The target is methylmalonyl-CoA epimerase.

Target sequence: MTFGPITLDHIGVAAPLLDTAAPFWTLLGLVQGDHDERVEDQGVVTRFFATNDQGTRPPARIELLEPTGPDTPIGRFLERRGPGVQQVCFRVGDLDGLIRHLMENGVRMIDETPRQGAGGMRIAFVHPKSTGGVLVELASPGHGA

Starting binder sequence: SALSPPTQEKVEKSAGSMRRRIINWAAASGMFDNPSEEEIEDGFKDFLKNDFPGVELTDAEKAELREIFLSKLREIMGLQ

The two are predicted to dock like this:
């Protein structure tokens, strides 16, 4: 059974400083976004680097995550894990169907039903015990988006 | 409930943002794999600092907010 297309939306990468981490991604050939975004309620400043493939819309992205302080989720990640991949997000055609399928096959979900995310997206997190230790986010457009 | 009306309103209006913050915090702390009491206490202090900055909370209010934090965390970790 298929649940529609599954595409990589972004990989979140925790870094102490955006400017120090950014050069590699531009040297790799990714397209840096127009500006940094400060997400106050999550305590992070983000910078996107888009892949430049010819078919996927929107393109998959690297999202660098700089904490606004040590007592934030990303600040704690850096303290305890060091710089590195913090989460991986996939866009999913049939999110409700995929969640049900994963659970029926023994996958632990943090979110057993979709929740509201940013930008009109519906989201669900997969429990890291089922992914080999990676925080995985599944996202689809909301009906009103 | 020991929570003042403004504090109760904050909990209700920010529920989704709080949940996402706690998920990311839990992933950072290793809480998905059996967090220590010290890690949980640090998480609660971070929760208060980020979601109630500069708010003077009574001991009763802190105790109720701690139970709210723990309830969300247990749900996220899949604990009963």
């Amino acid at each position: 059974m298929t649940f529609g297309p599954i595409t990589l939306d972004h990989i979140g990468v925790a870094a102490p400083l955006l400017d120090t981490a950014a050069p590699f991604w531009t040297l790799l050939g990714l397209v840096q976004g127009d500006h940094d975004e400060r997400v106050e309620d999550q305590g992070v400043v983000t910078r996107f680097f888009a892949t430049n493939d010819q078919g996927t819309r929107p393109p998959a992205r690297i999202e660098l995550l700089e904490p606004t302080g040590p007592d934030t989720p990303i600040g704690r990640f850096l303290e305890r894990r060091g710089p590195g991949v913090q989460q991986v997000c996939f866009r999913v055609g049939d999110l409700d169907g995929l969640i049900r399928h994963l659970m029926e096959n023994g996958v632990r979900m943090i979110d057993e039903t979709p929740r509201q995310g940013a930008g009109g997206m519906r989201i669900a997190f997969v429990h890291p015990k089922s992914t080999g230790g990676v925080l995985v986010e599944l996202a689809s457009p909301g009906h009103g988006a | 409930s020991a929570l003042s009306p403004p504090t109760q309103e904050k909990v209700e209006k920010s529920a989704g943002s709080m949940r996402r913050r706690i998920i990311n915090w839990a992933a950072a702390s290793g809480m998905f794999d059996n967090p220590s009491e010290e890690e949980i206490e640090d998480g609660f202090k971070d929760f208060l600092k980020n979601d109630f900055p500069g708010v003077e909370l009574t001991d009763a209010e802190k105790a109720e907010l701690r139970e709210i934090f723990l309830s969300k965390l247990r749900e996220i970790m899949g604990l009963q």

All structures and binding changes described here are computational predictions, unconfirmed by measurement.

## Step 1: p.Arg21Phe and p.Asp46Ala

With p.Arg21Phe and p.Asp46Ala, predicted binding appears greatly enhanced over the start. On binder helix 1, Phe21 gives up arginine's hydrogen bond to the target's Asp41 backbone, but lies against target Gln42 and Pro73 and bonds to Gln42 through its backbone. On helix 2, Ala46 removes a negative charge beside target Asp71. Better packing and less repulsion may both contribute, and this variant becomes the working design.

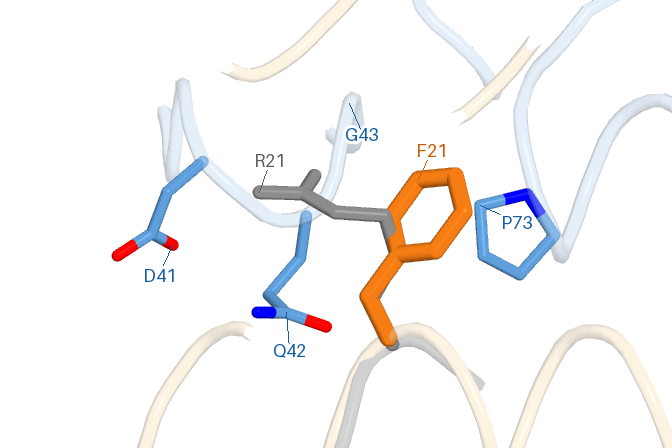
Binder p.Arg21Phe is shown with target Asp41, Gln42, Gly43 and Pro73, with the old side chain gray, the new one orange and target residues blue. Here and below, any dashes link polar atoms that lie close in one sampled model; a bond that most other predictions lack is treated as absent in the text.

## Step 2: p.Met18Phe and p.Ile23Thr

The modeled complex suggests that p.Met18Phe with p.Ile23Thr does not appreciably change binding versus the working design. Binder position 18 has no lasting contact either way. The smaller, polar Thr23 still meets target Ile110 and Phe125 but loses Leu135, apparently at little cost. Neither edit is kept.

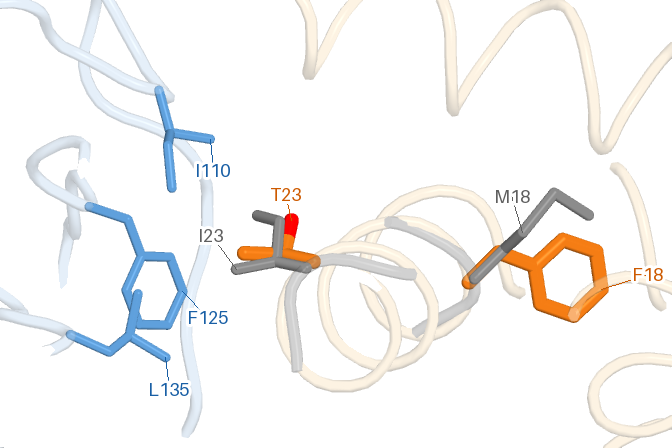
Binder p.Ile23Thr and p.Met18Phe are shown with target Ile110, Phe125 and Leu135.

## Step 3: p.Phe32Lys and p.Asp42Glu

Relative to the working design, p.Phe32Lys with p.Asp42Glu seems to leave predicted complex formation unaffected. In the binder's loop, Lys32 abandons the ring's contacts with target Ile110, His127 and Pro128, though binder Met31 takes over the latter two. On helix 2, the longer Glu42 forms a salt bridge with target Arg76. These changes may cancel or may each matter little, and neither is kept.

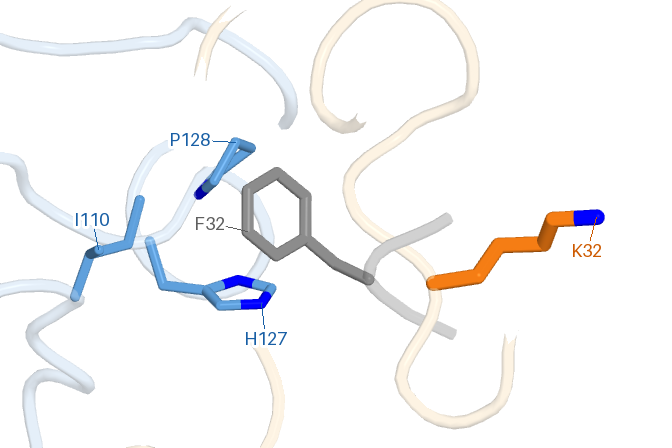
Binder p.Phe32Lys is shown with target Ile110, His127 and Pro128.

## Step 4: p.Asn24Leu and p.Asp42Glu

The form with p.Asn24Leu and p.Asp42Glu is predicted to perform better than the working design. On binder helix 1, Leu24 trades hydrogen bonds to target Gln86 and Gln87 for packing against Phe125, while still touching Pro73. Binder Glu42 again pairs with target Arg76. That pairing brings no net gain in step 3, which hints that burying a nonpolar leucine matters more. Both edits are carried forward.

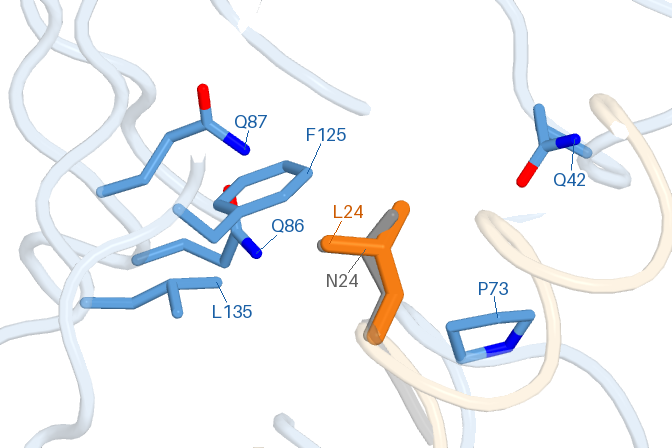
Binder p.Asn24Leu is shown with target Gln42, Pro73, Gln86, Gln87, Phe125 and Leu135.

## Step 5: p.Asp51Met

In the presence of p.Asp51Met, computed binding appears enhanced. Asp51, on binder helix 2, has no regular partner, whereas methionine rests against target Asp41. Binder Ser17 and Asn50 also gain hydrogen bonds, to target Asp41 and the Asp71 backbone respectively. A neutral, flexible side chain plausibly suits this acidic patch better than another carboxylate. The edit joins the working design.

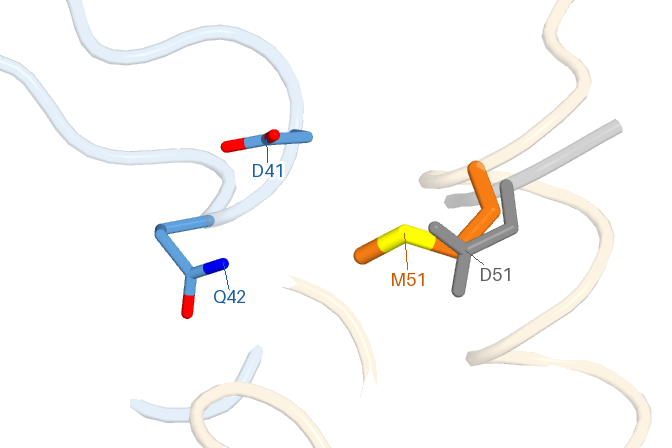
Binder p.Asp51Met is shown with target Asp41 and Gln42.

## Step 6: p.Ser17Asn

The modeled complex suggests that p.Ser17Asn leaves binding about where it is. On binder helix 1, asparagine preserves serine's hydrogen bonds to target Asp41 and Gln42 and adds some packing against Asp41. The two polar residues seem to do the same job, and Ser17 stays.

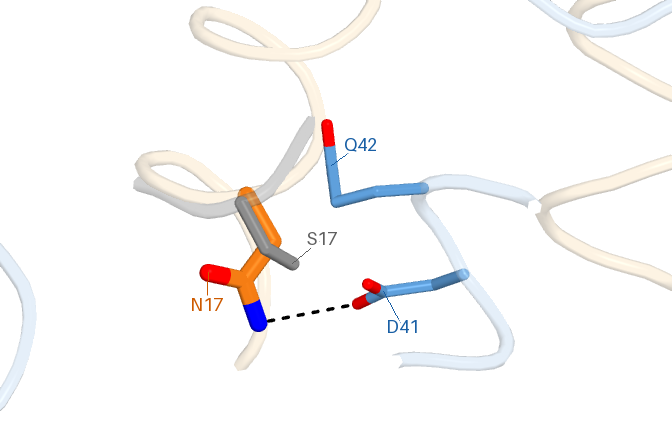
Binder p.Ser17Asn is shown with target Asp41 and Gln42.

## Step 7: p.Ser29Trp and p.Asp33Tyr

Relative to the working design, p.Ser29Trp with p.Asp33Tyr is predicted to strongly disfavor complex formation. Binder Ser29, on helix 1, hydrogen-bonds to target Arg76 and Arg80, while tryptophan only leans on Arg80. In the binder's loop, Tyr33 forfeits a salt bridge to target Arg108. This arginine-rich surface may prefer small polar or acidic partners to bulky rings. Both edits are dropped.

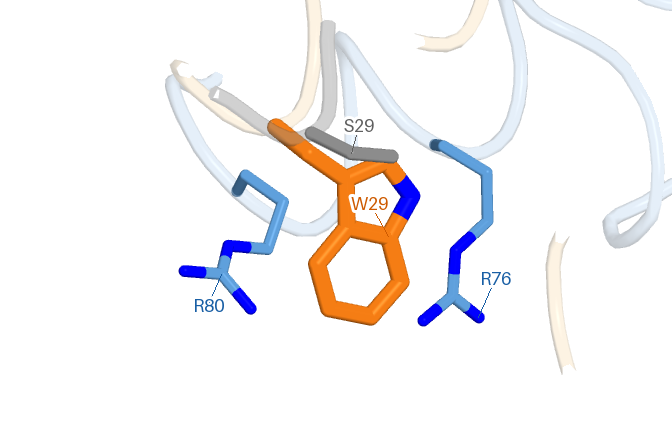
Binder p.Ser29Trp is shown with target Arg76 and Arg80.

## Step 8: p.Arg20Pro and p.Ala46Leu

In the predictions, the form with p.Arg20Pro and p.Ala46Leu performs far worse than the working design. Binder Arg20 lies against target Gln42 and Phe125 and pairs with Glu137, whereas proline merely grazes Gln42. Proline also tends to distort helices, which could explain why binder Ser17 and Phe21 lose their backbone bonds to target Gln42. Binder Leu46 adds contact with target Thr72, but its effect cannot be separated. Neither edit is kept.

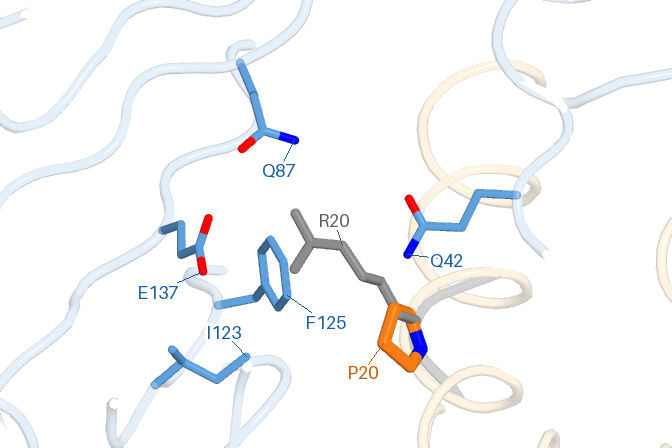
Binder p.Arg20Pro is shown with target Gln42, Gln87, Ile123, Phe125 and Glu137.

## Step 9: p.Phe21Arg

In the presence of p.Phe21Arg, predicted binding appears greatly diminished. Arginine still touches target Gln42 and Pro73, but bonds to the Asp41 backbone instead of to Gln42. Binder Ser17 loses its hydrogen bond to target Asp41, and binder Met51 its packing there. This reversal isolates position 21 and suggests that a flat, nonpolar ring seats this region better than a long, charged chain. Phe21 stays.

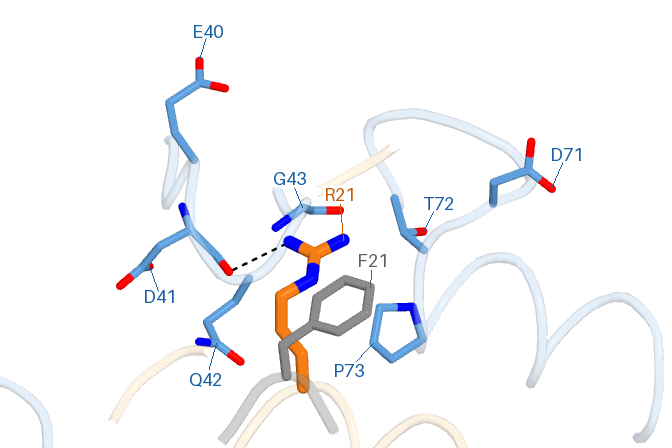
Binder p.Phe21Arg is shown with target Glu40, Asp41, Gln42, Gly43, Asp71, Thr72 and Pro73.

## Step 10: p.Glu42Phe

The modeled complex suggests that p.Glu42Phe makes little difference to binding versus the working design. The binder's salt bridge to target Arg76 gives way to a ring lying against that arginine. Either the packing compensates or the bridge is worth little. Glu42 stays.

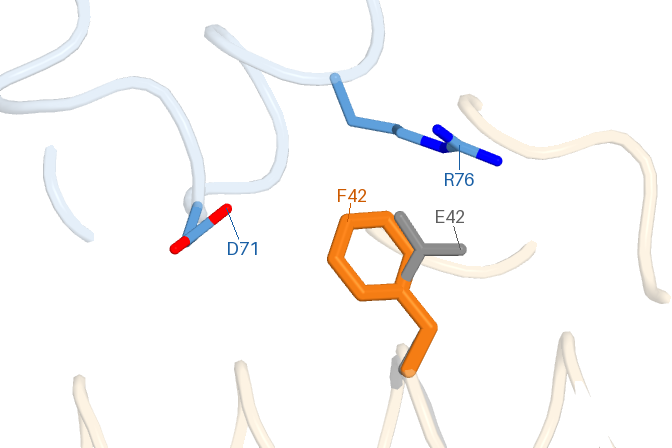
Binder p.Glu42Phe is shown with target Asp71 and Arg76.

## Step 11: p.Ala28Trp and p.Asn50Arg

Relative to the working design, p.Ala28Trp with p.Asn50Arg seems to strongly disfavor complex formation in the model. Binder Ala28, on helix 1, fits against target Arg76 and Phe77; tryptophan also reaches Gln86 and Leu135 but loses a backbone bond to Arg80. On helix 2, binder Arg50 swaps a hydrogen bond to the target's Asp71 backbone for a salt bridge. Binder Phe21 and Ala46 both lose packing, so the added bulk may unsettle the fit. Both edits are dropped.

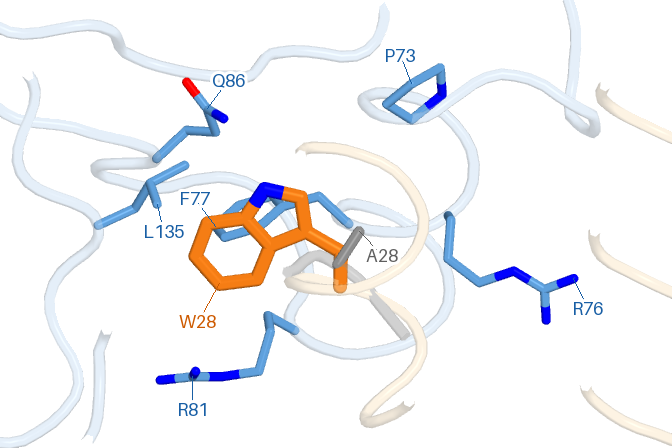
Binder p.Ala28Trp is shown with target Pro73, Arg76, Phe77, Arg81, Gln86 and Leu135.

## Step 12: p.Phe32Trp and p.Asn50Asp

The form with p.Phe32Trp and p.Asn50Asp is computed to perform far worse than the working design. Binder Trp32 keeps phenylalanine's partners. Binder Asp50, however, loses the bond to the target's Asp71 backbone and brings a negative charge near target Glu40 and Asp41. Hydrogen bonds from binder Ser17 and Phe21 disappear too. Repulsion is a plausible cause, though the larger ring could contribute. Neither edit is kept.

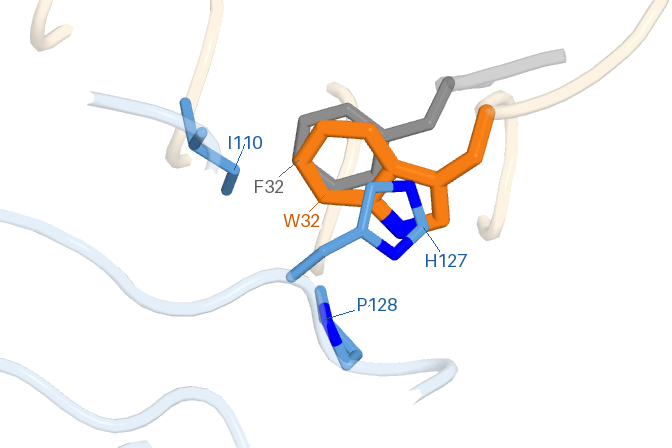
Binder p.Phe32Trp is shown with target Ile110, His127 and Pro128.

## Step 13: p.Trp25Asn and p.Asn50Thr

With p.Trp25Asn and p.Asn50Thr, predicted binding appears sharply diminished. Binder Trp25, on helix 1, spreads across target Asp71, Thr72, Pro73 and Arg76; asparagine manages only contact with Pro73 and a hydrogen bond to Arg76. Binder Thr50 touches target Asp41 and Gln42 but no longer bonds to the Asp71 backbone. Either loss could loosen the hold on this target loop, and both edits are dropped.

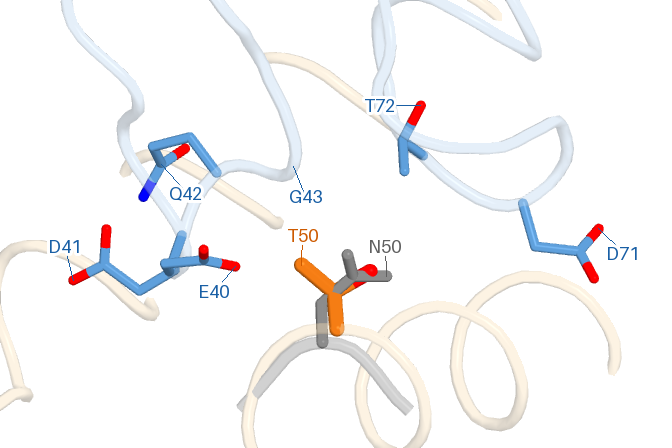
Binder p.Asn50Thr is shown with target Glu40, Asp41, Gln42, Gly43, Asp71 and Thr72.

## Step 14: p.Ile23Val and p.Phe32Asp

The modeled complex suggests that p.Ile23Val with p.Phe32Asp leaves binding essentially unchanged. Binder Val23 still meets target Ile110 and Phe125, while Asp32 makes no lasting contact. As in step 3, the binder's Phe32 ring seems dispensable despite its packing. The working design stays as it is.

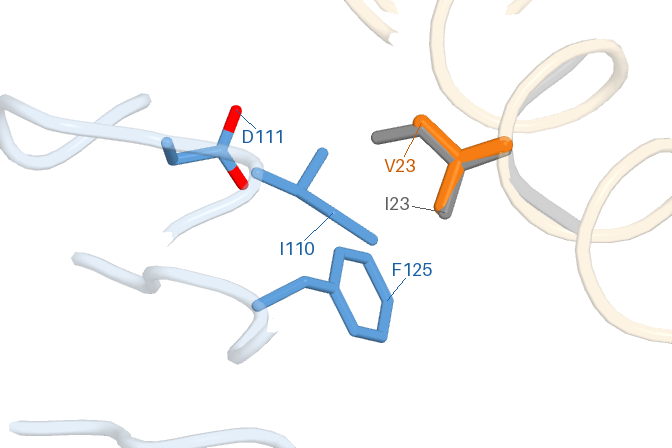
Binder p.Ile23Val is shown with target Ile110, Asp111 and Phe125.

## Step 15: p.Ser17Ala

Relative to the working design, p.Ser17Ala seems to leave predicted complex formation unaffected. Alanine loses the hydrogen bond to target Asp41 but keeps the backbone bond to Gln42, so the serine hydroxyl probably adds little. The edit is not kept.

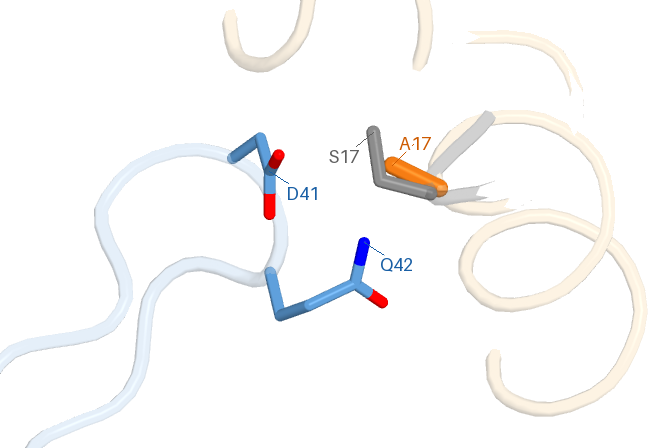
Binder p.Ser17Ala is shown with target Asp41 and Gln42.

## Step 16: p.Ile23Leu and p.Leu24Phe

The form with p.Ile23Leu and p.Leu24Phe is predicted to perform on a par with the working design. Both new side chains reach target Leu135, and binder Phe24 also meets target Gln86 and Phe125. Binder Ala28 meanwhile loses its backbone bond to target Arg80. Extra packing seems to offer no net benefit where both residues are already nonpolar. Neither edit is kept.

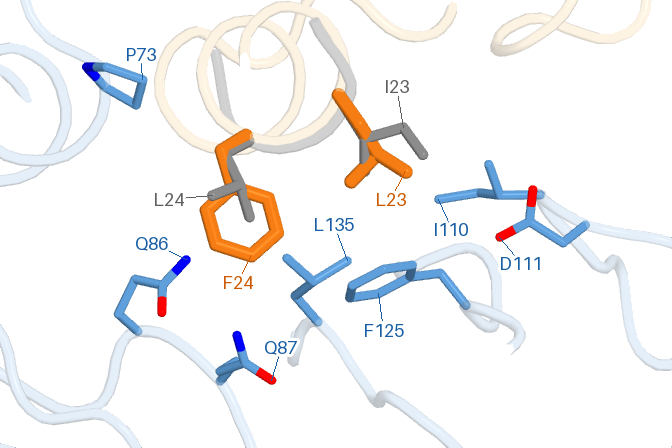
Binder p.Leu24Phe and p.Ile23Leu are shown with target Pro73, Gln86, Gln87, Ile110, Asp111, Phe125 and Leu135.

## Step 17: p.Glu42Trp

In the presence of p.Glu42Trp, computed binding appears unaffected. Tryptophan only brushes target Arg76, so the salt bridge vanishes with almost nothing in its place, suggesting that it contributes little. The binder retains Glu42.

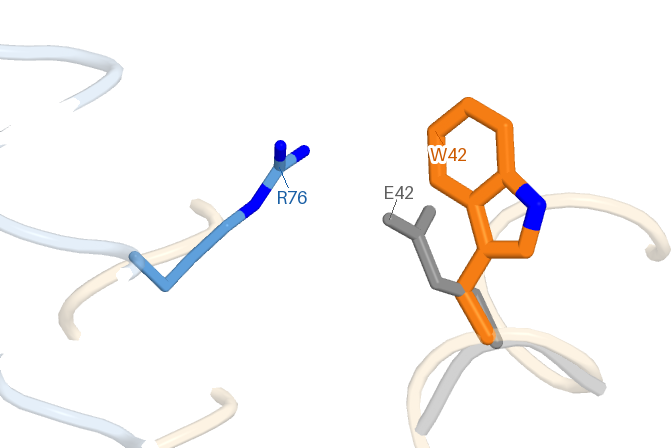
Binder p.Glu42Trp is shown with target Arg76.

## Step 18: p.Glu42Asp and p.Met77Leu

The modeled complex suggests that p.Glu42Asp with p.Met77Leu does not appreciably change binding versus the working design. The binder's shorter Asp42 loses the bridge to target Arg76, and position 77, on helix 3, only skims target Arg108 with either side chain. This supports the inference that binder Leu24 accounts for the gain in step 4. Neither edit is kept.

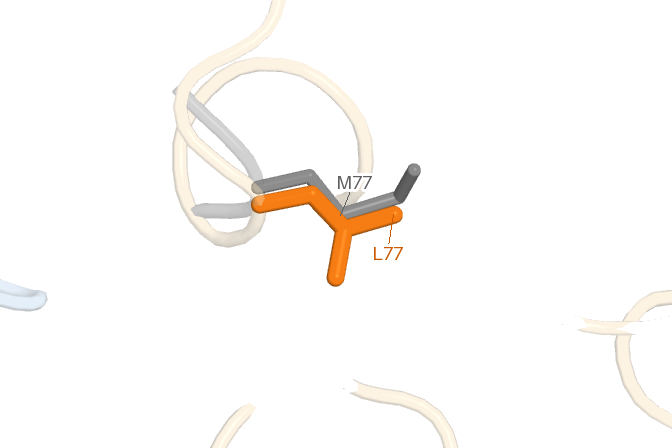
Binder p.Met77Leu is shown, with no target residue close enough to be drawn.

## The resulting design

The best variant in the series is the working design from step 5, which carries p.Arg21Phe, p.Asn24Leu, p.Asp42Glu, p.Asp46Ala and p.Asp51Met. Its predicted binding is far better than that of the start, and its interface is modeled with confidence.

Final binder sequence: SALSPPTQEKVEKSAGSMRRFIILWAAASGMFDNPSEEEIEEGFKAFLKNMFPGVELTDAEKAELREIFLSKLREIMGLQ

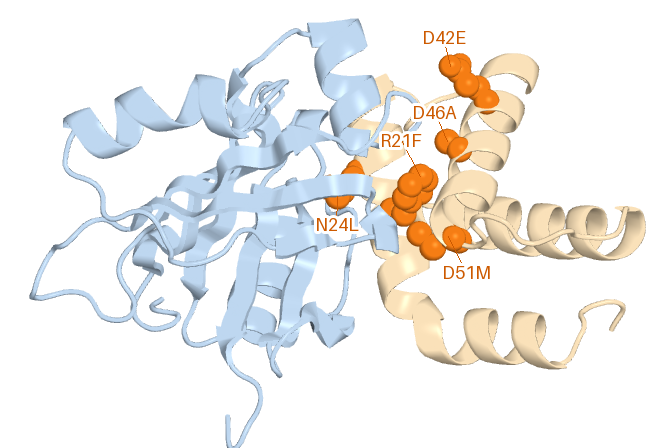
The whole final complex is shown with the target pale blue, the binder pale orange and the side chains that differ from the start as orange spheres.

The predictions favor a binder whose first helix presents a nonpolar face to the target around Pro73 and Phe125. The clearest preference is for phenylalanine over arginine at binder position 21. Leucine or phenylalanine suits position 24, and paired edits suggest keeping a broad ring at 25, small side chains at 28 and 29, Arg20 opposite target Glu137, and Asp33 opposite target Arg108.

Where binder helix 2 faces the target's acidic Asp41 and Asp71, the predictions favor neutral residues: Met51 and, less certainly, Ala46 and a hydrogen-bonding Asn50. Every replacement of Asn50 fares much worse, though always alongside another edit. Binder positions 17, 18, 23, 42 and 77 tolerate the substitutions tried, and position 32 can do without its ring.

The predictions argue against acidic residues beside the target's acidic patch, proline within helix 1, and added bulk at binder positions 28 and 29. They favor side chains that fit while leaving their neighbors' contacts intact, since an extra contact or salt bridge does not reliably improve predicted binding.